# A Nanobody Against a Citrus Protein Domain

A phenylalanine on one of the target's helices lies at the centre of this site, surrounded by residues from the nanobody's CDR loops and framework. The target is an argininosuccinate lyase C-terminal domain-containing protein from Citrus, possibly just one domain of it.

Target sequence: MDDSSASYIHLVHHLIEECLVFNMSKEECMEALSKHANIKPVITSTVWKELEKENKEFFEAYARKNAERATVMETRERIEKMLANSTTIRDTK

Starting nanobody: QVQLVESGGGLVQVGGSLRLSCVVSGSVSDRSIMGWYRQAPGKRREMVADIITEDNIVYAGSVKGRFTISRDNAKKTSYLQMNNVKPEDTGVYYCRLLTIGGYWGQGTQVTVSS

The two are predicted to dock like this:
């Protein structure tokens, strides 16, 4: 893949916006773009940091909302485990 | 090559309502994250609201429950519905795309009178 620096930065910016749509953290975004788009994590981190610098209040609110989302997922995991125990009890019959 | 034009500002009485519009011209995708910011005299520019998707919106605490951000991707337009306005809502309101550059439009003045 042969990109000019400006074109490559625009691609990475766009892909980060897609990651934000899916409520991904910086670390999740770095991993996903590395695995699925062959983008070095340092490049993703650099563009992410520039976005944070220019959009500080957005990223602060985004991080807070992501923490709330993670808590909801933990609750769902606990419920799933409770149901698994109920299924195990049923299997004893 | 992207331009942002805010409109809909003006004088509004405390407790009243006002709807701001921002038309984006140029290349912008449906995935572009749009927002509204404001600056009161003598204060720093602050975030009011950002819309990631219609189901993923962030608001400043001072406006939550009173202001609503929305977008119409077909018209490349963002809206800020301001309800139950307070004197501290007075300022110049700017729309913005999430960008690595510091581009700001001209803004639209909102003045809340008592």
């Amino acid at each position: 893949m042969d990109d000019s620096s400006a074109s490559y930065i625009h691609l990475v910016h766009h892909l980060i916006e897609e990651c934000l749509v899916f409520n991904m953290s910086k670390e999740e975004c770095m991993e996903a773009l590395s695995k699925h788009a062959n983008i070095k994590p340092v490049i993703t981190s650099t563009v992410w940091k520039e976005l944070e610098k220019e959009n500080k209040e957005f990223f602060e609110a985004y991080a807070r909302k992501n923490a709330e989302r993670a808590t909801v997922m933990e609750t769902r995991e606990r419920i799933e485990k409770m149901l698994a125990n109920s299924t195990t009890i049923r299997d004893t019959k | 090559q992207v331009q942002l034009v805010e409109s809909g500002g003006g004088l509004v009485q405390v407790g009243g309502s006002l709807r701001l519009s921002c038309v984006v011209s140029g290349s912008v995708s449906d995935r572009s994250i749009m927002g509204w910011y404001r600056q009161a005299p003598g204060k720093r520019r602050e975030m009011v609201a950002d819309i990631i998707t219609e189901d993923n919106i962030v608001y400043a605490g001072s406006v939550k429950g009173r202001f609503t951000i929305s977008r119409d991707n077909a018209k490349k337009t963002s809206y800020l519905q301001m309800n139950n306005v307070k004197p501290e809502d007075t300022g110049v309101y700017y729309c913005r795309l999430l960008t690595i550059g510091g581009y700001w439009g001209q803004g639209t003045q909102v003045t809340v009178s008592s």

All structures here are computed, and so is every verdict on whether a change helps, harms or preserves binding. Residues are numbered sequentially along each chain, not by an antibody scheme. Each step changes the running best nanobody.

## Step 1

Problem: Binder Ser32 in CDR1 grazes target Glu17. Leu98 in CDR3 rests against target Asn55 and the central Phe58, and its backbone hydrogen-bonds to His13. What does S32D/L98I do?

Solution: The variant ranks worse and is dropped. It has no reliable pose to inspect. Aspartate may repel Glu17, or isoleucine may fit poorly.

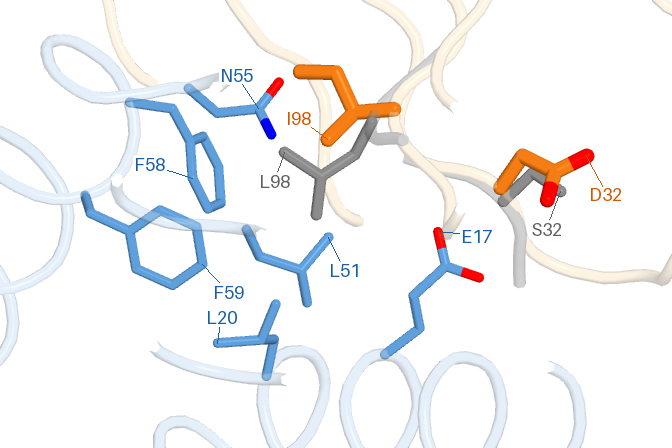
S32D/L98I is overlaid on the earlier pose near target Glu17, Asn55 and Phe58, with old side chains gray, new ones orange and target residues blue. These views use one predicted model apiece and draw its polar contacts as dashes; the text counts only contacts that most of the models share.

## Step 2

Problem: Binder Arg31 lightly touches target Glu18, Val21 and Phe22, while Thr99 skims His13, Leu51, Glu54 and Asn55. How does R31Y/T99R fare?

Solution: It ranks about the same, so the starting design stays. Tyr31 lies against target Glu18, Val21, Phe22 and Asn85, hydrogen-bonding to the Asn85 backbone, and Arg99 meets His13. These added contacts bring no clear predicted gain.

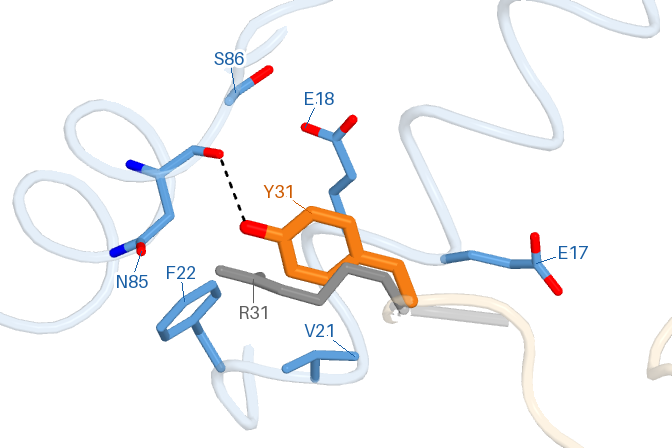
R31Y is shown near target Glu18, Val21, Phe22 and Asn85, with the old binder laid onto the new pose.

## Step 3

Problem: Binder Ser32 still sits by target Glu17, and Leu98 by His13, Asn55 and Phe58. What comes of S32D/L98F?

Solution: Predicted binding is weaker, and the variant, which the model cannot place with confidence, is discarded. Asp32 is shared with step 1, making charge repulsion a suspect, though position 98 changes both times.

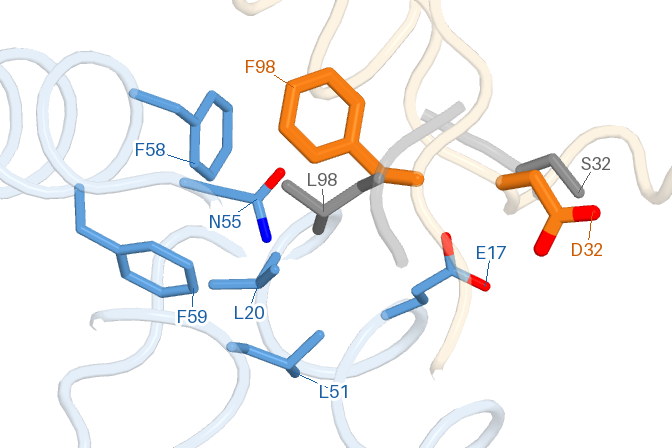
S32D/L98F is overlaid on the earlier pose beside target Glu17, Asn55 and Phe58.

## Step 4

Problem: Binder Ile100 in CDR3 contacts target Leu51, and Ser32 only brushes Glu17. What is the effect of S32K/I100L?

Solution: The pair ranks better and becomes the running best. Leu100 reaches target His13 and Glu50 as well as Leu51, while Lys32 remains marginal. Binder Leu98 gains contact with Glu17, though Met47 and Val58 loosen from target Glu57 and Ala61. Leucine, branching farther from the backbone, may fit better between the helices, but neither change is tested alone.

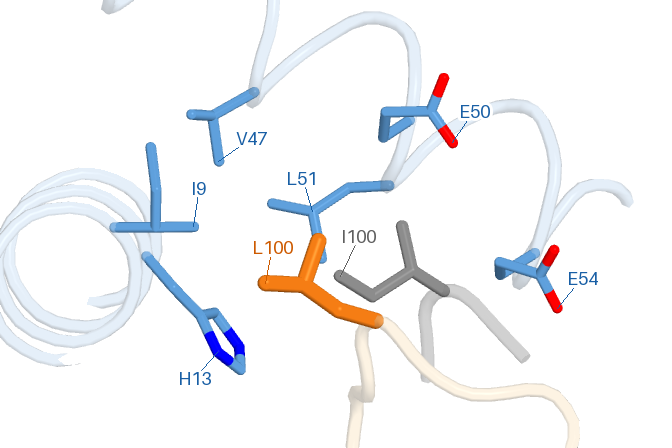
I100L is shown among target His13, Val47, Glu50 and Leu51.

## Step 5

Problem: Binder Leu98 now nestles against target Glu17, Asn55, Phe58 and Phe59, while Gly102 just reaches Glu54. Where does L98F/G102Y rank?

Solution: It ranks worse, lacks a dependable pose and is not kept. Phenylalanine may crowd position 98, as it may in step 3, although tyrosine could also disturb the loop.

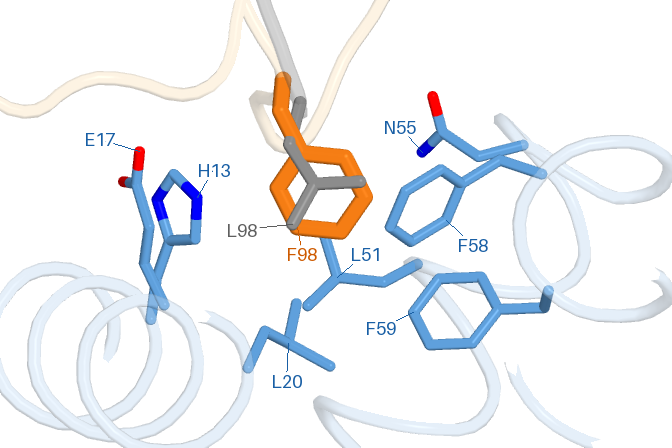
L98F is shown near target Glu17, Asn55, Phe58 and Phe59.

## Step 6

Problem: Binder Lys32 grazes target Glu17, and Val58 in CDR2 sits loosely by Ala61 and Lys65. What happens with K32S/V58N?

Solution: Predicted binding is far weaker, so the running best stands. No trustworthy pose emerges. Serine already works at 32 in the starting design, which casts suspicion on placing polar asparagine by a largely nonpolar patch.

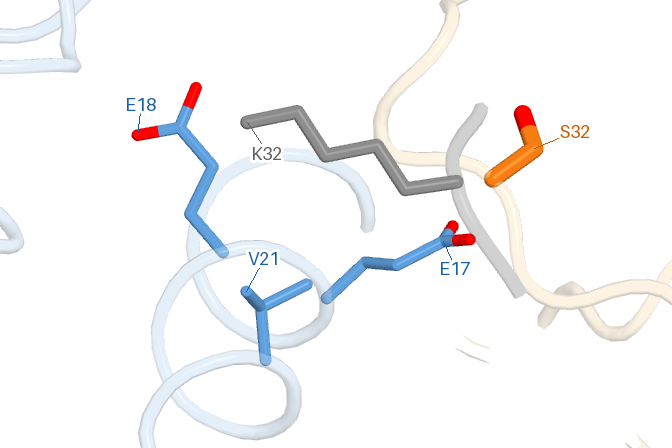
K32S is overlaid on the earlier pose near target Glu17, Glu18 and Val21.

## Step 7

Problem: Binder Arg96 hydrogen-bonds to the backbone of target Glu54, and Leu98 touches Glu17, Asn55, Phe58 and Phe59. How does R96H/L98V compare?

Solution: The ranking hardly moves, and the pair is not adopted. His96 hydrogen-bonds to target Asn55, and the smaller Val98 retains Asn55 and Phe58. Binder Tyr37 gains a hydrogen bond to the target Phe58 backbone, while Ile33 loses its bond to Glu17. Gains and losses may cancel.

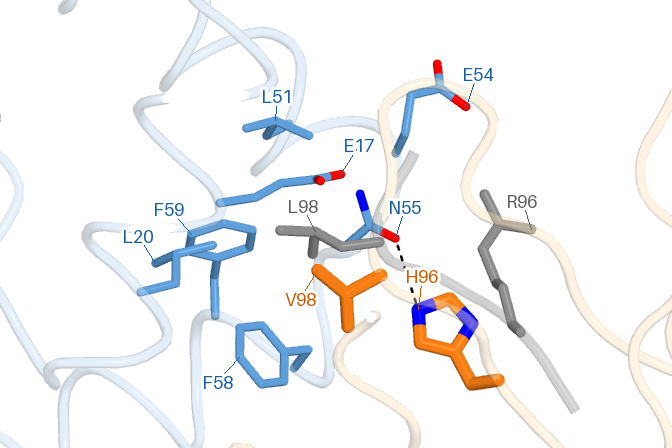
R96H/L98V is shown beside target Glu54, Asn55 and Phe58.

## Step 8

Problem: Binder Thr53 in CDR2 leans on target Val21, and Leu98 keeps its neighbours, including Phe58 and Phe59. What follows from T53S/L98K?

Solution: This variant ranks far worse and is set aside, its pose uncertain. Burying lysine's charge beside aromatic rings is probably costly, and serine also removes a methyl group near Val21.

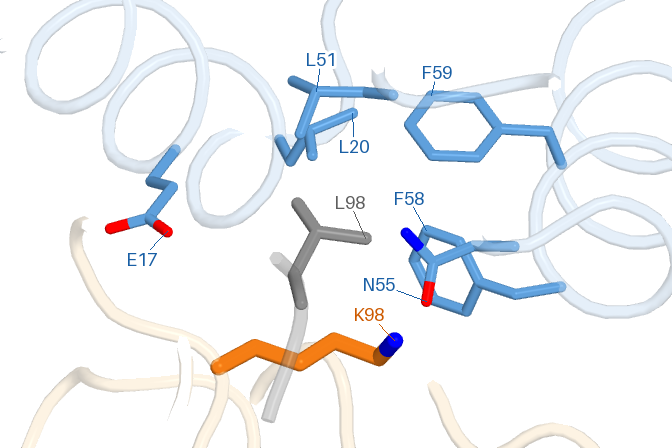
L98K is shown near target Leu20, Leu51, Phe58 and Phe59.

## Step 9

Problem: Binder Val58 makes only glancing contact with target Ala61 and Lys65. What does V58F do by itself?

Solution: Predicted binding is stronger, and the change is carried forward. The new ring settles against target Phe58, Ala61, Tyr62 and Lys65, apparently covering a surface that valine is too short to reach. Binder Arg31 gains contact with His13 and a salt bridge to Glu17. Met47 regains target Glu57, while Ile33 loses its backbone bond to Glu17.

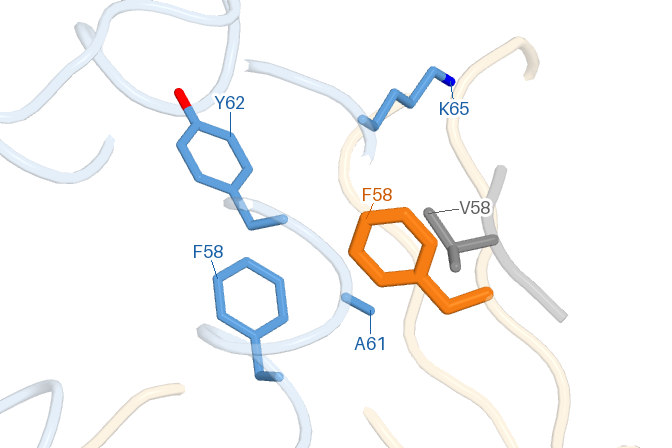
V58F is shown against target Phe58, Ala61, Tyr62 and Lys65.

## Step 10

Problem: Binder Met34 in CDR1 has no lasting contact with the target. Does M34I matter?

Solution: Predicted binding is essentially unchanged, and methionine stays. Isoleucine makes no consistent contact either, so this position probably lies outside the interface.

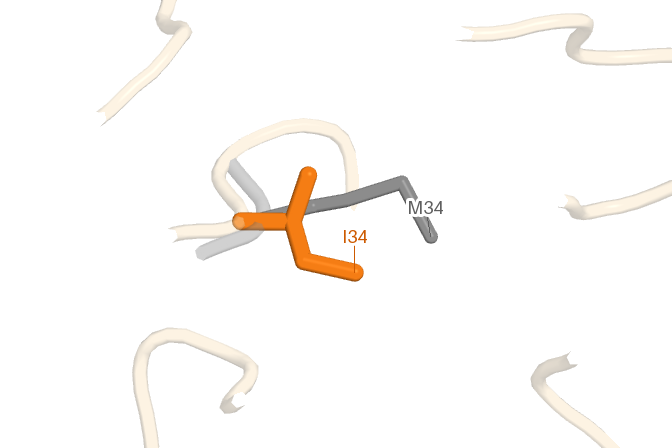
M34I is shown with no target residue close enough to draw.

## Step 11

Problem: Binder Leu98 touches target Glu17, Asn55, Phe58 and Phe59, with a backbone hydrogen bond to His13. The backbone of Thr99 bonds to Asn55. What is the result of L98H/T99G?

Solution: The result ranks better and takes over as the running best. His98 both presses against and hydrogen-bonds to target Asn55, and Gly99 keeps the backbone bond. Binder Lys32 gains Glu17, Ile52 replaces Ile33 at Leu20, and Arg31 loses its bonds to His13 and Glu17. Glycine may give the loop freedom to aim histidine at Asn55, but their contributions cannot be separated.

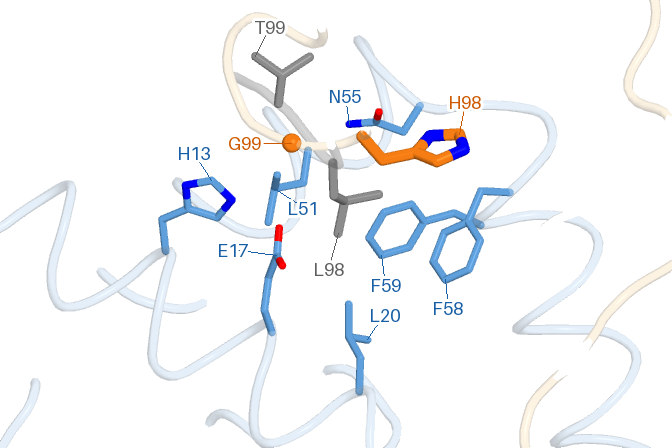
L98H/T99G is shown near target His13, Asn55 and Phe58.

## Step 12

Problem: Binder Lys32 now lies against target Glu17 and Glu18, with a backbone hydrogen bond to Glu17. The Gly101 backbone bonds to Glu54. How does K32S/G101L turn out?

Solution: Predicted binding is stronger, and both changes are kept. Ser32 and Leu101 only graze target Glu17 and Glu54, respectively, so their own contacts do not explain the gain. It may come from rearrangement: binder Arg31 leaves His13 and forms a salt bridge with Glu18, while Asn56 meets Val21 and Ile52 lets go of Val21 and Tyr62.

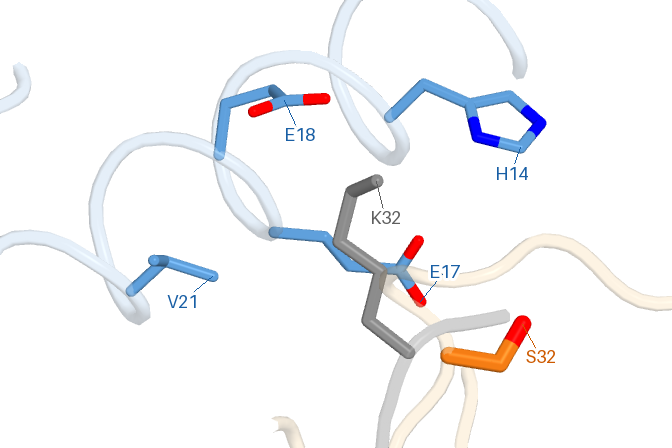
K32S is shown beside target Glu17 and Glu18.

## Step 13

Problem: Binder Arg31 pairs with target Glu18 and touches Val21, while the Gly99 backbone bonds to Asn55. What about R31M/G99L?

Solution: It ranks far worse, yields no credible pose and is rejected. Methionine cannot form the salt bridge, and leucine may strain the loop. Step 2 tolerates tyrosine and arginine at these positions, so any such requirement probably depends on the newer arrangement.

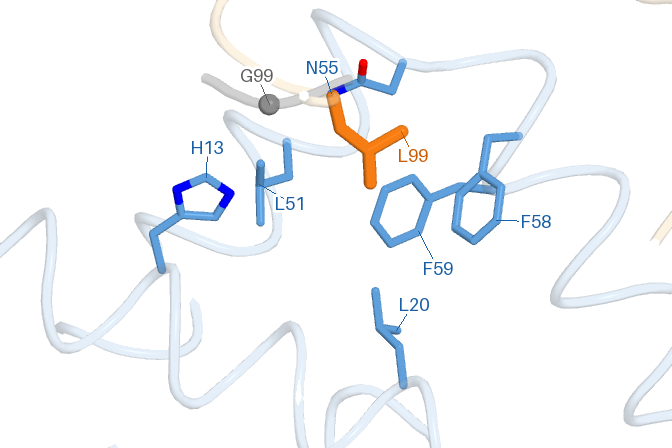
G99L is overlaid on the earlier pose near target Leu51, Asn55 and Phe58.

## Step 14

Problem: Binder Asp50 in CDR2 sits against target Phe58. What does the extra methylene of D50E do?

Solution: Predicted binding becomes far weaker, and aspartate is retained. Glu50 still touches target Phe58, so the contacts leave the drop unexplained. A longer acidic side chain may be hard to accommodate beside the ring.

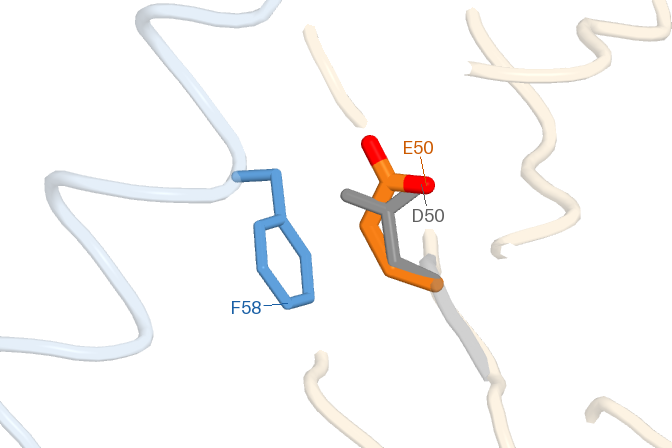
D50E is shown next to target Phe58.

## Step 15

Problem: Binder His98 lies against target Asn55 and hydrogen-bonds to it. How does H98S rank?

Solution: Serine ranks worse, so histidine remains. Ser98 preserves the hydrogen bond to target Asn55 but loses the close packing, suggesting that histidine's ring contributes along with its polarity.

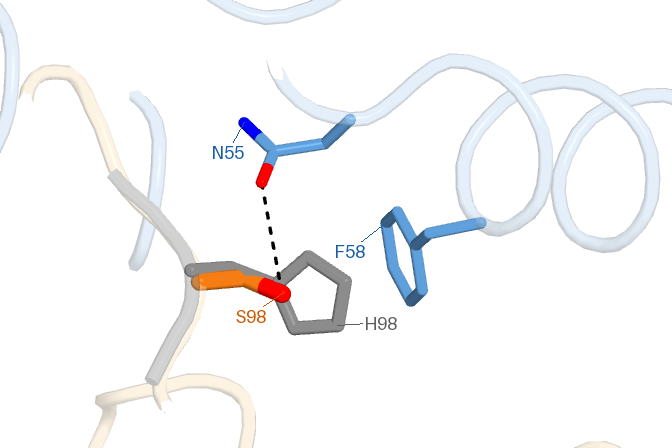
H98S is shown beside target Asn55 and Phe58.

## Step 16

Problem: Binder Phe58 covers target Phe58, Ala61, Tyr62 and Lys65, while Gly102 skims Glu54. What comes of F58D/G102Y?

Solution: The pair ranks far worse and is left behind, with no convincing pose. Aspartate removes the ring and puts charge on a mostly nonpolar surface. Tyr102, also present in the worse-ranked step 5, may share responsibility.

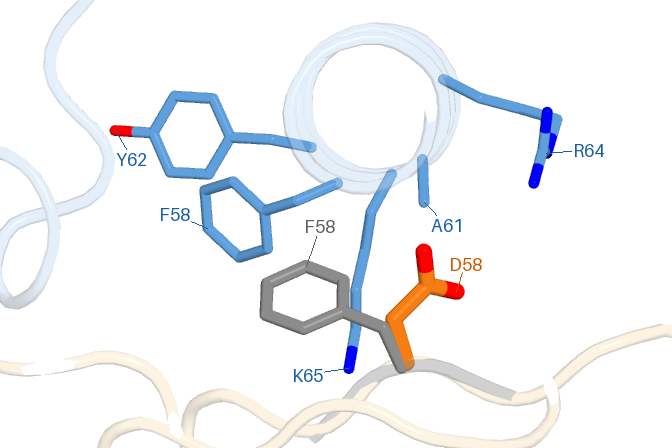
F58D is overlaid on the earlier pose near target Phe58, Ala61, Tyr62 and Lys65.

## Step 17

Problem: The backbone of binder Ile57 hydrogen-bonds to target Lys65, next to the patch covered by binder Phe58. How does I57R/F58M fare?

Solution: Predicted binding is far weaker, and neither change is kept. Met58 reaches the same target residues as the ring, but Arg57 loses the backbone bond. Binder Asn56 gains a bond to Lys65 and yields its Val21 contact to Ile52. Arginine may repel Lys65, and flexible methionine may fit less snugly.

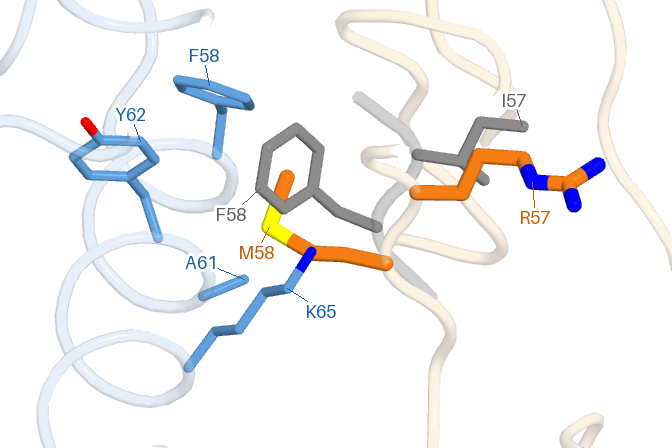
I57R/F58M is shown by target Phe58, Ala61, Tyr62 and Lys65.

## Step 18

Problem: Binder Ser29 brushes target His14 and Glu17, and Leu100 fits among His13, Val47, Glu50 and Leu51. What is the effect of S29P/L100V?

Solution: The variant ranks far worse and is discarded, with its placement in doubt. Valine may be too short to span the helices, or proline may distort CDR1.

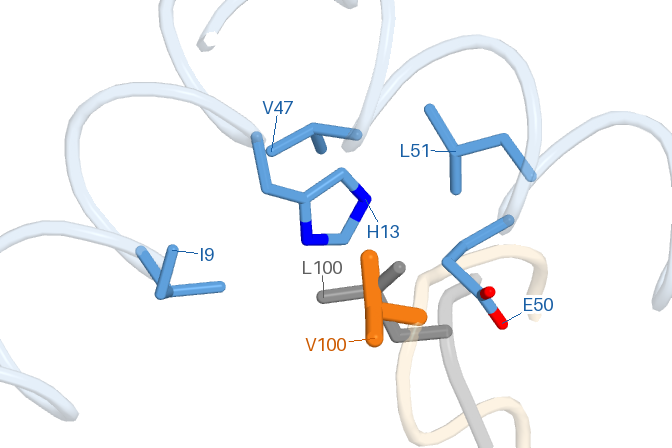
L100V is shown among target His13, Val47, Glu50 and Leu51.

## The best design and what the target favors

The overall best is the step 12 design, which carries V58F/L98H/T99G/I100L/G101L, with position 32 back to serine. It ranks far better than the start, and its interface is predicted with confidence.

Final nanobody: QVQLVESGGGLVQVGGSLRLSCVVSGSVSDRSIMGWYRQAPGKRREMVADIITEDNIFYAGSVKGRFTISRDNAKKTSYLQMNNVKPEDTGVYYCRLHGLLGYWGQGTQVTVSS

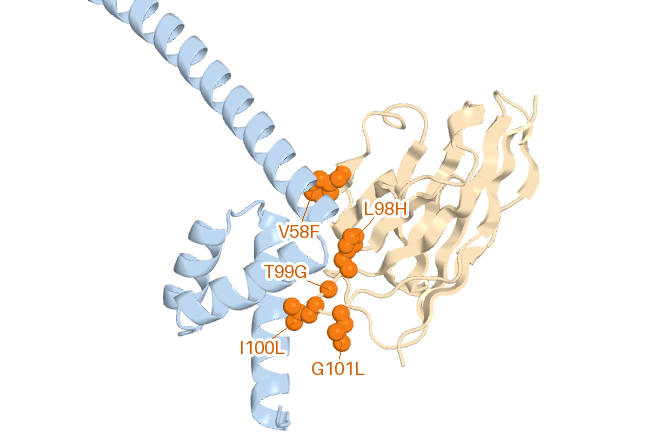
The final complex has the target in pale blue, the binder in pale orange and side chains that differ from the start as orange spheres.

The predictions favor enclosing target Phe58 with binder Ile33, Asp50, Ile52 and an aromatic ring at 58, which also covers target Ala61, Tyr62 and Lys65. That ring and the short side chain of Asp50 are both supported by single changes.

In CDR3, they favor histidine over serine at 98, with Arg96 and the Gly99 backbone joining it in hydrogen bonds to target Asn55. Arg96 also forms a salt bridge to Glu54, and Leu100 supplies nonpolar bulk between target His13, Val47, Glu50 and Leu51. Around the rim, binder Arg31 pairs with Glu18, Thr53 and Asn56 meet Val21, the Ile57 backbone bonds to Lys65, and framework Tyr37 and Met47 touch Glu57.

The clearest thing to avoid is glutamate at binder position 50. On less certain evidence from paired changes, the predictions also disfavor aspartate at 32, arginine at 57, small polar residues at 58, phenylalanine or lysine at 98, leucine at 99, valine at 100 and tyrosine at 102.